# Minibinder mutations against a YwqK family antitoxin

The target was a YwqK family antitoxin from a *Sphingobacterium* toxin-antitoxin system, possibly a single domain of it.

Target sequence: MKQEGEIIFQNGLAYLKEVNVLYNGLYKVGTEYNDYCVYEFLNGKEFKRSNYDSNDILQSQTFLYENGISELIIFDEIGNKKFEHFYLNNKLDGPSKIYDENENVLITMNFKNGRLHGEKLIFNIDGTIKEKHNYENGIEIK

Starting binder: MAKKKKKKKKKSDAMIAIFNEVLNSGGIDESVIEKLEEEFEKLEDISDDDKLIKKYVIKTLKYLLKKKRYKNVLELRRNQ

All structures and outcomes here are model predictions, and none has been tested experimentally.

## Round 1: K7L + I53L

K7L + I53L made predicted binding weaker. Leucine replaced a lysine in the binder's helix 1 and an isoleucine in helix 3. Neither design could be placed reliably on the target, so contacts offered no explanation. The starting design was kept.

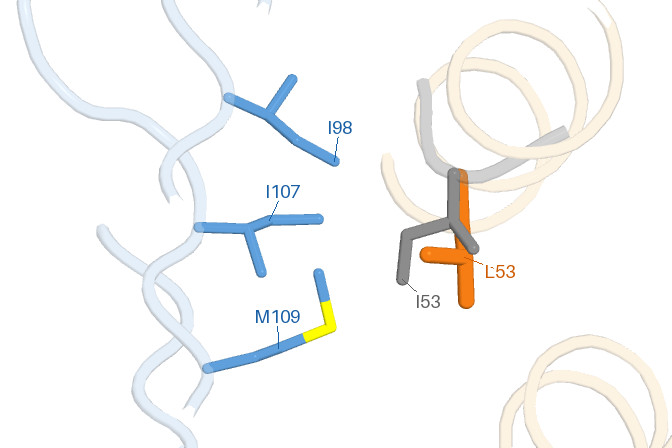
I53L near target I98, I107 and M109, with the old side chain gray, the new one orange and target residues blue. Dashes in these pictures mark polar contacts in a single prediction; the text follows the consensus of the predictions, so the two can differ.

## Round 2: K66H + R78Y

K66H + R78Y was predicted to be affinity-neutral. Trading positive charges for rings in helix 3 and the following loop left the binding mode unresolved, and the starting design stayed.

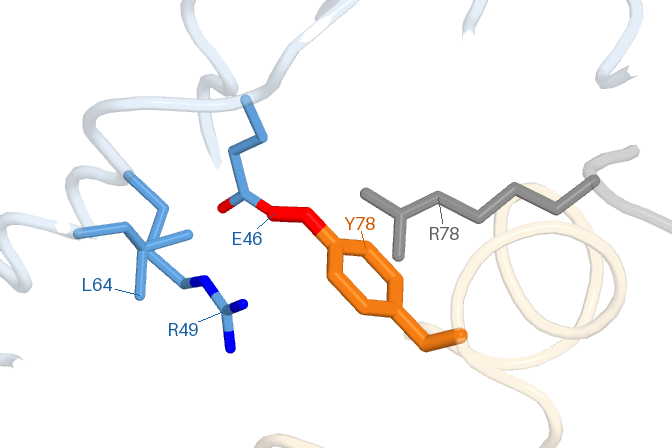
R78Y near target E46, R49 and L64, with the old binder laid onto the new pose.

## Round 3: N20K + L64W + Y70L

N20K + L64W + Y70L made for a worse predicted binder. Helix 1 gained a charge, while helix 3 gained one aromatic side chain and lost another. With placement still uncertain, the cause was unclear, and all three were dropped.

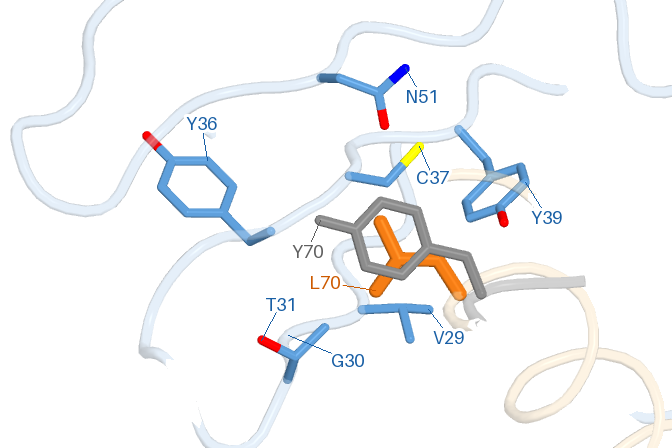
Y70L near target V29, Y36, C37 and Y39.

## Round 4: N20A + Y56M

With N20A + Y56M, the binder was expected to grip far more tightly than the starting design. A well-defined pose emerged. Binder M56, in helix 3, nestled against target F83, H85, I98 and M109, while A20, in helix 1, only grazed target L92 and G114.

Flexible, nonpolar methionine plausibly fitted this largely hydrophobic strand surface better than tyrosine, although neither mutation was tested alone. This became the best design so far.

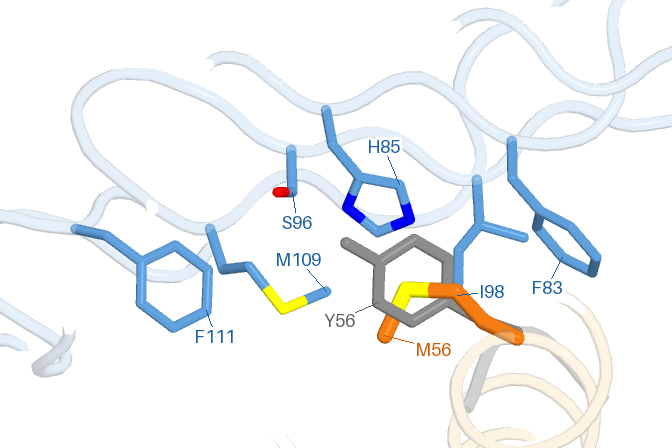
Y56M among target F83, H85, I98 and M109.

## Round 5: S12W + T60R

The forecast for S12W + T60R was much worse binding. Binder S12, in helix 1, had hydrogen-bonded to target K120. Binder T60, in helix 3, had rested against target I74 and H85, hydrogen-bonding to the latter. The variant had no dependable pose, perhaps because large side chains could not fit where small hydroxyl-bearing ones had. It was discarded.

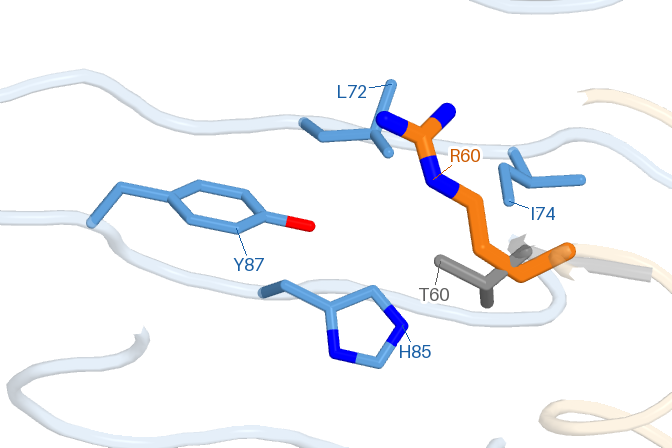
T60R near target I74, H85 and Y87, with the variant laid onto the earlier design's pose.

## Round 6: K9H + A20H + D49W

Between the best design so far and K9H + A20H + D49W, predictions strongly favored the former. The new binder histidines made hydrogen bonds, H9 to target E131 and H20 to target R115. But replacing binder D49, in helix 3, with tryptophan exchanged a salt bridge to target K130 for contact with target I107.

Binder S12 also lost its bond to target K120, and binder F19 left target H85. The new contacts apparently could not repay these losses, and the mutations were rejected.

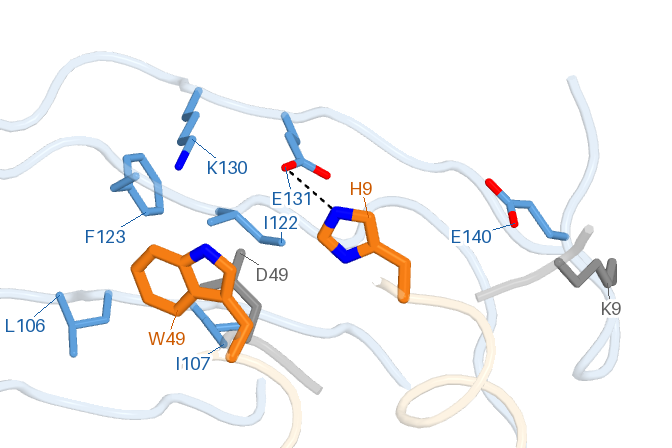
D49W and K9H near target I107, I122, K130 and E131.

## Round 7: L74V + R78A

L74V + R78A left predicted binding about the same. At the end of binder helix 3, valine kept leucine's contacts with target F9 and Y39 but no longer reached Y27. Binder A78 touched target F9 as arginine had, and binder R77 gained a bond to the backbone of target I7. This edge seemed to tolerate trimming, but neither mutation was kept.

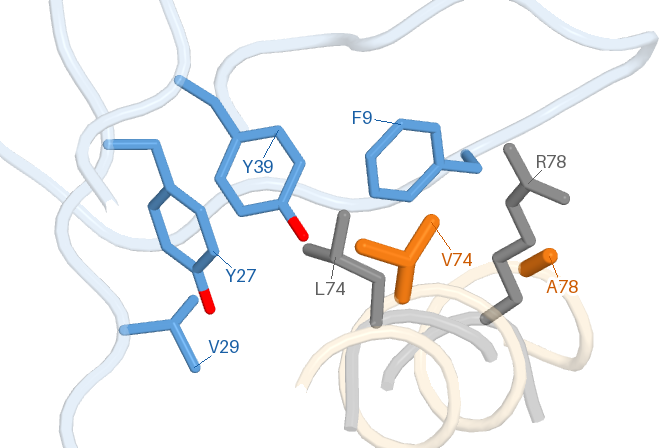
L74V and R78A beside target F9, Y27 and Y39.

## Round 8: D13I + R77F

D13I + R77F was predicted to reduce affinity. Binder D13, in helix 1, had formed a salt bridge with target K120 and a hydrogen bond with Y135. Isoleucine still touched Y135 but could form neither. In the binder's terminal loop, F77 lay against target F9 and Y27 but lost arginine's hydrogen bond to Y27. Those polar losses probably outweighed the extra packing, and the pair was dropped.

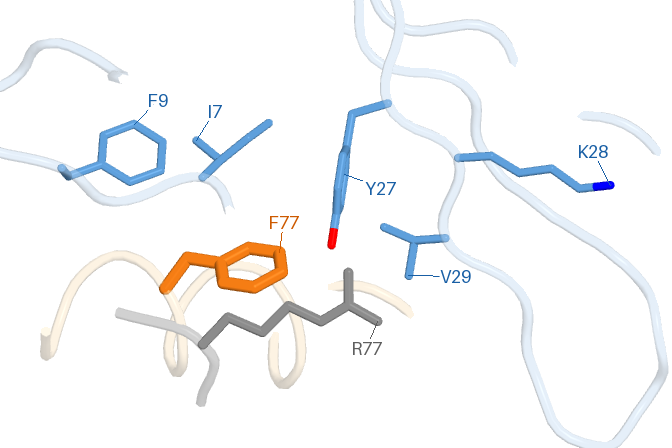
R77F near target I7, F9 and Y27.

## Round 9: K5E + R78L

K5E + R78L gave an essentially unchanged binder in the predictions. Binder position 5 made no lasting target contact with either charge, and L78 met target F9 just as arginine had. Neither was carried forward.

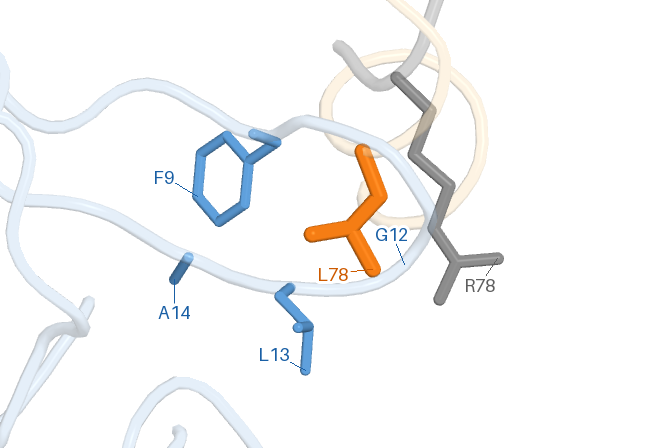
R78L near target F9, L13 and A14.

## Round 10: I53K + Y70W

Once I53K + Y70W was introduced, the modelled grip was far looser. Binder I53 had leaned on target I107. Binder Y70 had lain against target T31, Y36 and C37 and hydrogen-bonded to D35. The variant could no longer be positioned reliably and was rejected. A charge against a nonpolar surface, a bulkier ring lacking tyrosine's hydroxyl, or both could have been responsible.

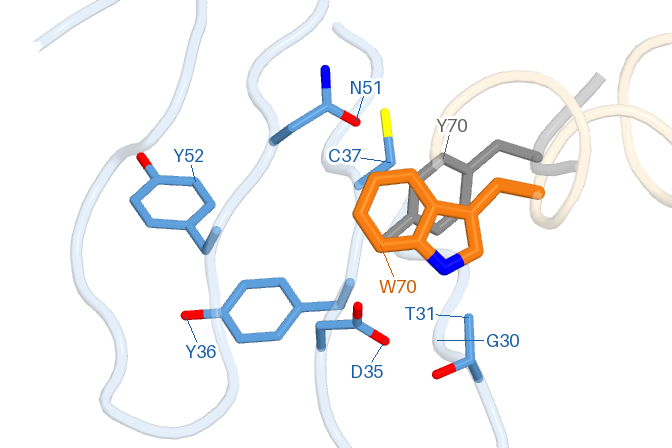
Y70W near target T31, D35, Y36 and C37.

## Round 11: K67Q

For K67Q, the prediction was much better binding. Binder K67, in helix 3, had placed its positive charge near target R49. Neutral glutamine removed that likely repulsion and hydrogen-bonded to target T62. Elsewhere, binder L64 reached target L72, binder Y70 reached target N51, and binder N24 bonded to the backbone of target G114.

As a lone mutation, K67Q could take the credit, and the variant became the best design so far.

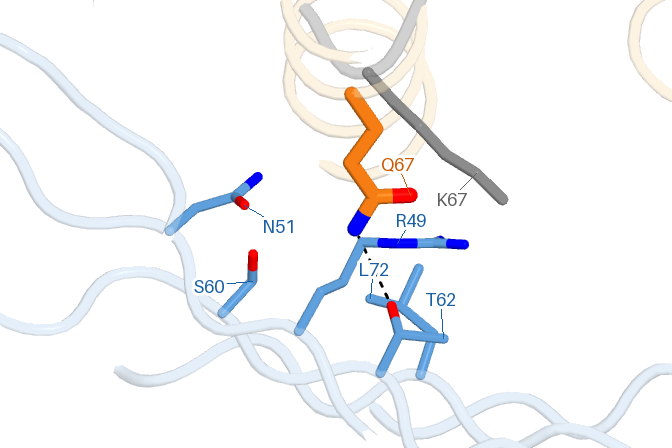
K67Q near target R49, N51 and T62.

## Round 12: I53V + K55R

Of the best design so far and I53V + K55R, neither was clearly the better predicted binder. Binder V53 only brushed target I107 and I98. Binder R55 covered target F83 more fully but brought its charge near target K82, and binder N24 lost its backbone bond. Gains and losses may have cancelled, and the pair was set aside.

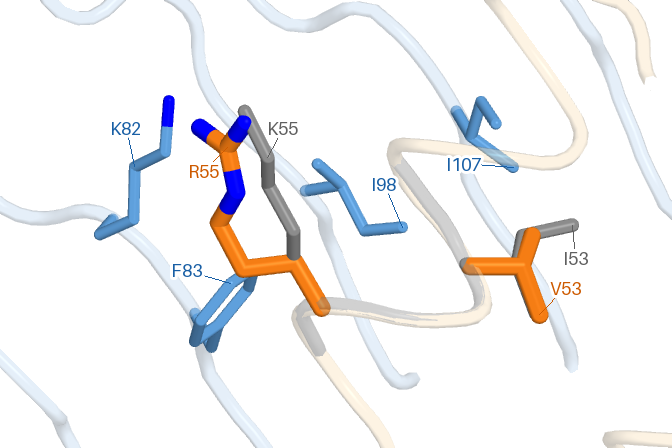
K55R and I53V near target K82, F83, I98 and I107.

## Round 13: N24Q + R77N

N24Q + R77N made no real difference to predicted binding. Binder Q24 rested on target K91 instead of bonding to the G114 backbone, and binder N77 lost the hydrogen bond to target Y27. Binder Q67 meanwhile bonded to target R49. Neither lost bond appeared essential, but the mutations were not retained.

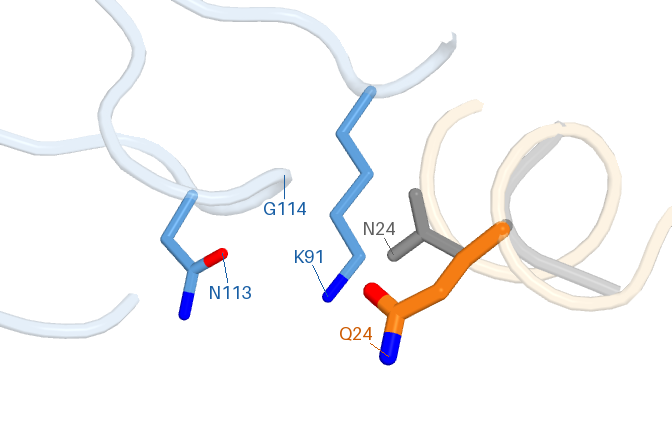
N24Q near target K91, N113 and G114.

## Round 14: K7N + V73G

K7N + V73G came out affinity-neutral in the predictions. Binder position 7 had no steady partner before or after, while G73 gave up most of valine's contact with target V29. Binder Q67 switched from target T62 to N51, and binder N24 and L64 lost contacts. The contacts did not explain why this cost so little. Neither mutation was kept.

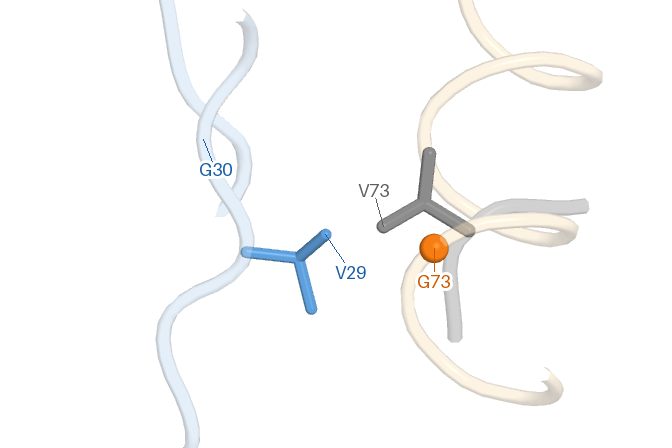
V73G beside target V29 and G30.

## Round 15: L64H + K66F + E75G

L64H + K66F + E75G yielded a better predicted binder. Binder L64 had touched target L72, whereas histidine, whose ring is polar, lay against target Y87 and hydrogen-bonded to it. Binder Y63 left target Q59 to contact L72 and bond to R49 and T62, while binder T60 lost touch with target I74.

Binder F66 and G75 had no persistent target contacts. The new polar network was thus a plausible cause, though no mutation was isolated. All three entered the best design so far.

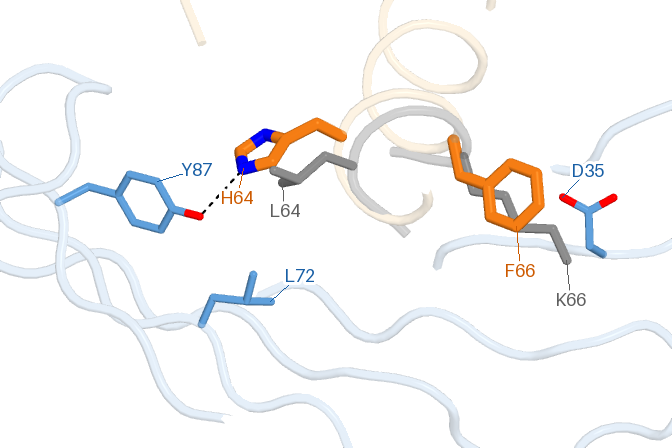
L64H and K66F near target D35, L72 and Y87.

## Round 16: K55M + R78L

With K55M + R78L, the expected grip was about as tight as before. Binder M55 sat on target F83 as lysine had. Binder L78 gained contact with target I7 and F9, and binder F19 with target F111, but binder L74 left target F9. Packing seemed mostly redistributed, and the pair was not adopted.

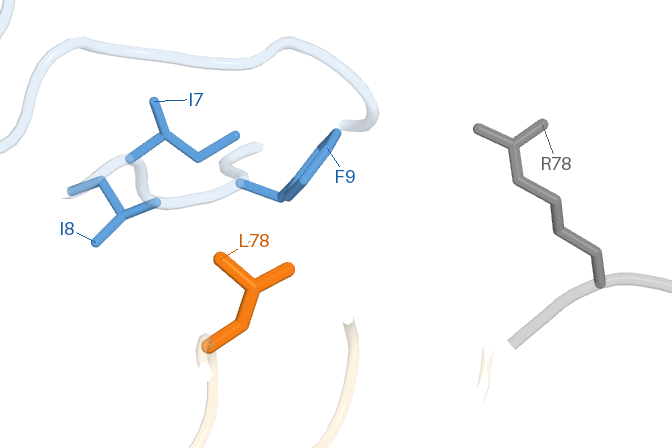
R78L near target I7, I8 and F9, with the old binder laid onto the new pose.

## Round 17: D49E + K55A + K71R

The outlook for D49E + K55A + K71R was little change in binding. Binder E49 reached target I107 but lost the salt bridge to K130. Binder A55 scarcely met target F83, and binder R71 sat near the like-charged target R49. The neutral result suggested that the salt bridge alone had not explained round 6. These mutations were also left out.

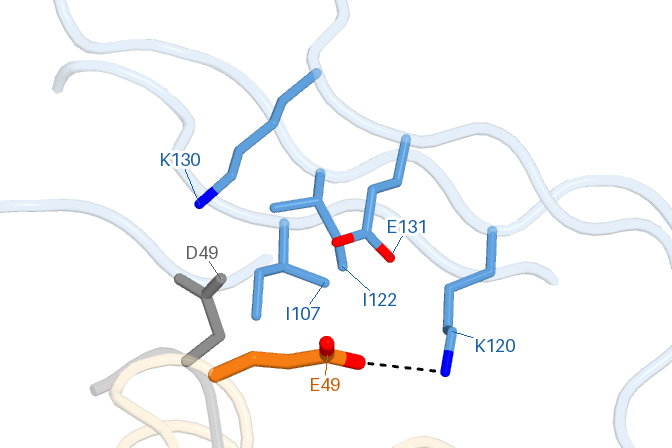
D49E near target I107, I122, K130 and E131.

## Round 18: K9Q + I53G + M56F

Between the best design so far and K9Q + I53G + M56F, the former was the better predicted binder. Binder Q9 lost contact with target H133, and binder G53 with target I107. Binder F56 kept methionine's partners and added target S96, but binder F19 came away from target H85. Lost packing, glycine's weak helix propensity or the rigid ring could each have contributed. The variant was dropped.

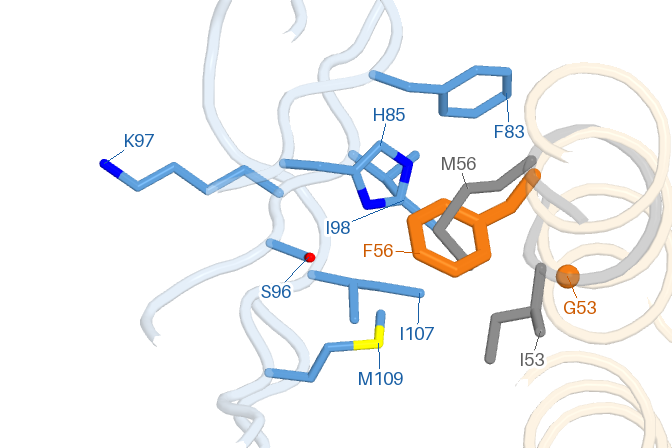
M56F and I53G near target F83, H85, I98, I107 and M109.

## The final design

The overall best came from round 15. It carried N20A, Y56M, L64H, K66F, K67Q and E75G, had a confidently modelled interface, and was predicted to bind far better than the start.

Final binder: MAKKKKKKKKKSDAMIAIFAEVLNSGGIDESVIEKLEEEFEKLEDISDDDKLIKKMVIKTLKYHLFQKRYKNVLGLRRNQ

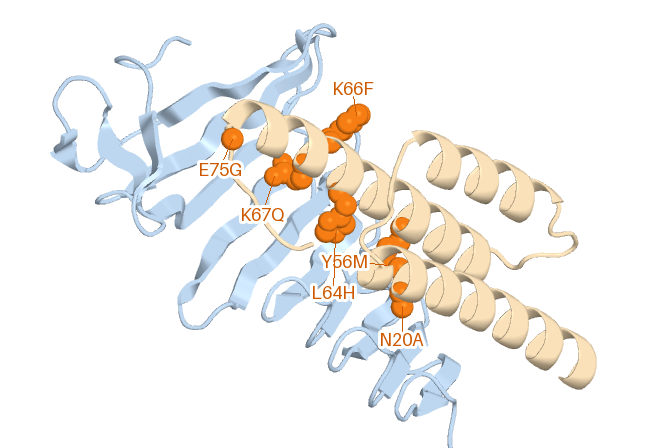
The final complex, with the target pale blue, the binder pale orange and side chains that differ from the start as orange spheres.

## What this target wants

The predictions favored a binder that laid helix 3 across the target's strands. Methionine at binder position 56 suited the patch around target F83, H85, I98 and M109, with a branched nonpolar residue at binder position 53 beside target I107. Farther along, they favored polar partners: binder T60 for target H85, H64 for target Y87, Y63 and neutral Q67 around target R49, and Y70 for target D35.

In helix 1, they favored binder S12 and D13 facing target K120, with nonpolar I16, F19 and L23 covering target F111, L116 and L92. Binder positions 55 and 78 accepted varied side chains.

The clearest thing to avoid was lysine at binder position 67, beside target R49. On the weaker evidence of combined mutations, the predictions also disfavored bulk at binder positions 12, 20 and 60, aromatic rings at 56, charge or glycine at 53, and replacing D13 or Y70.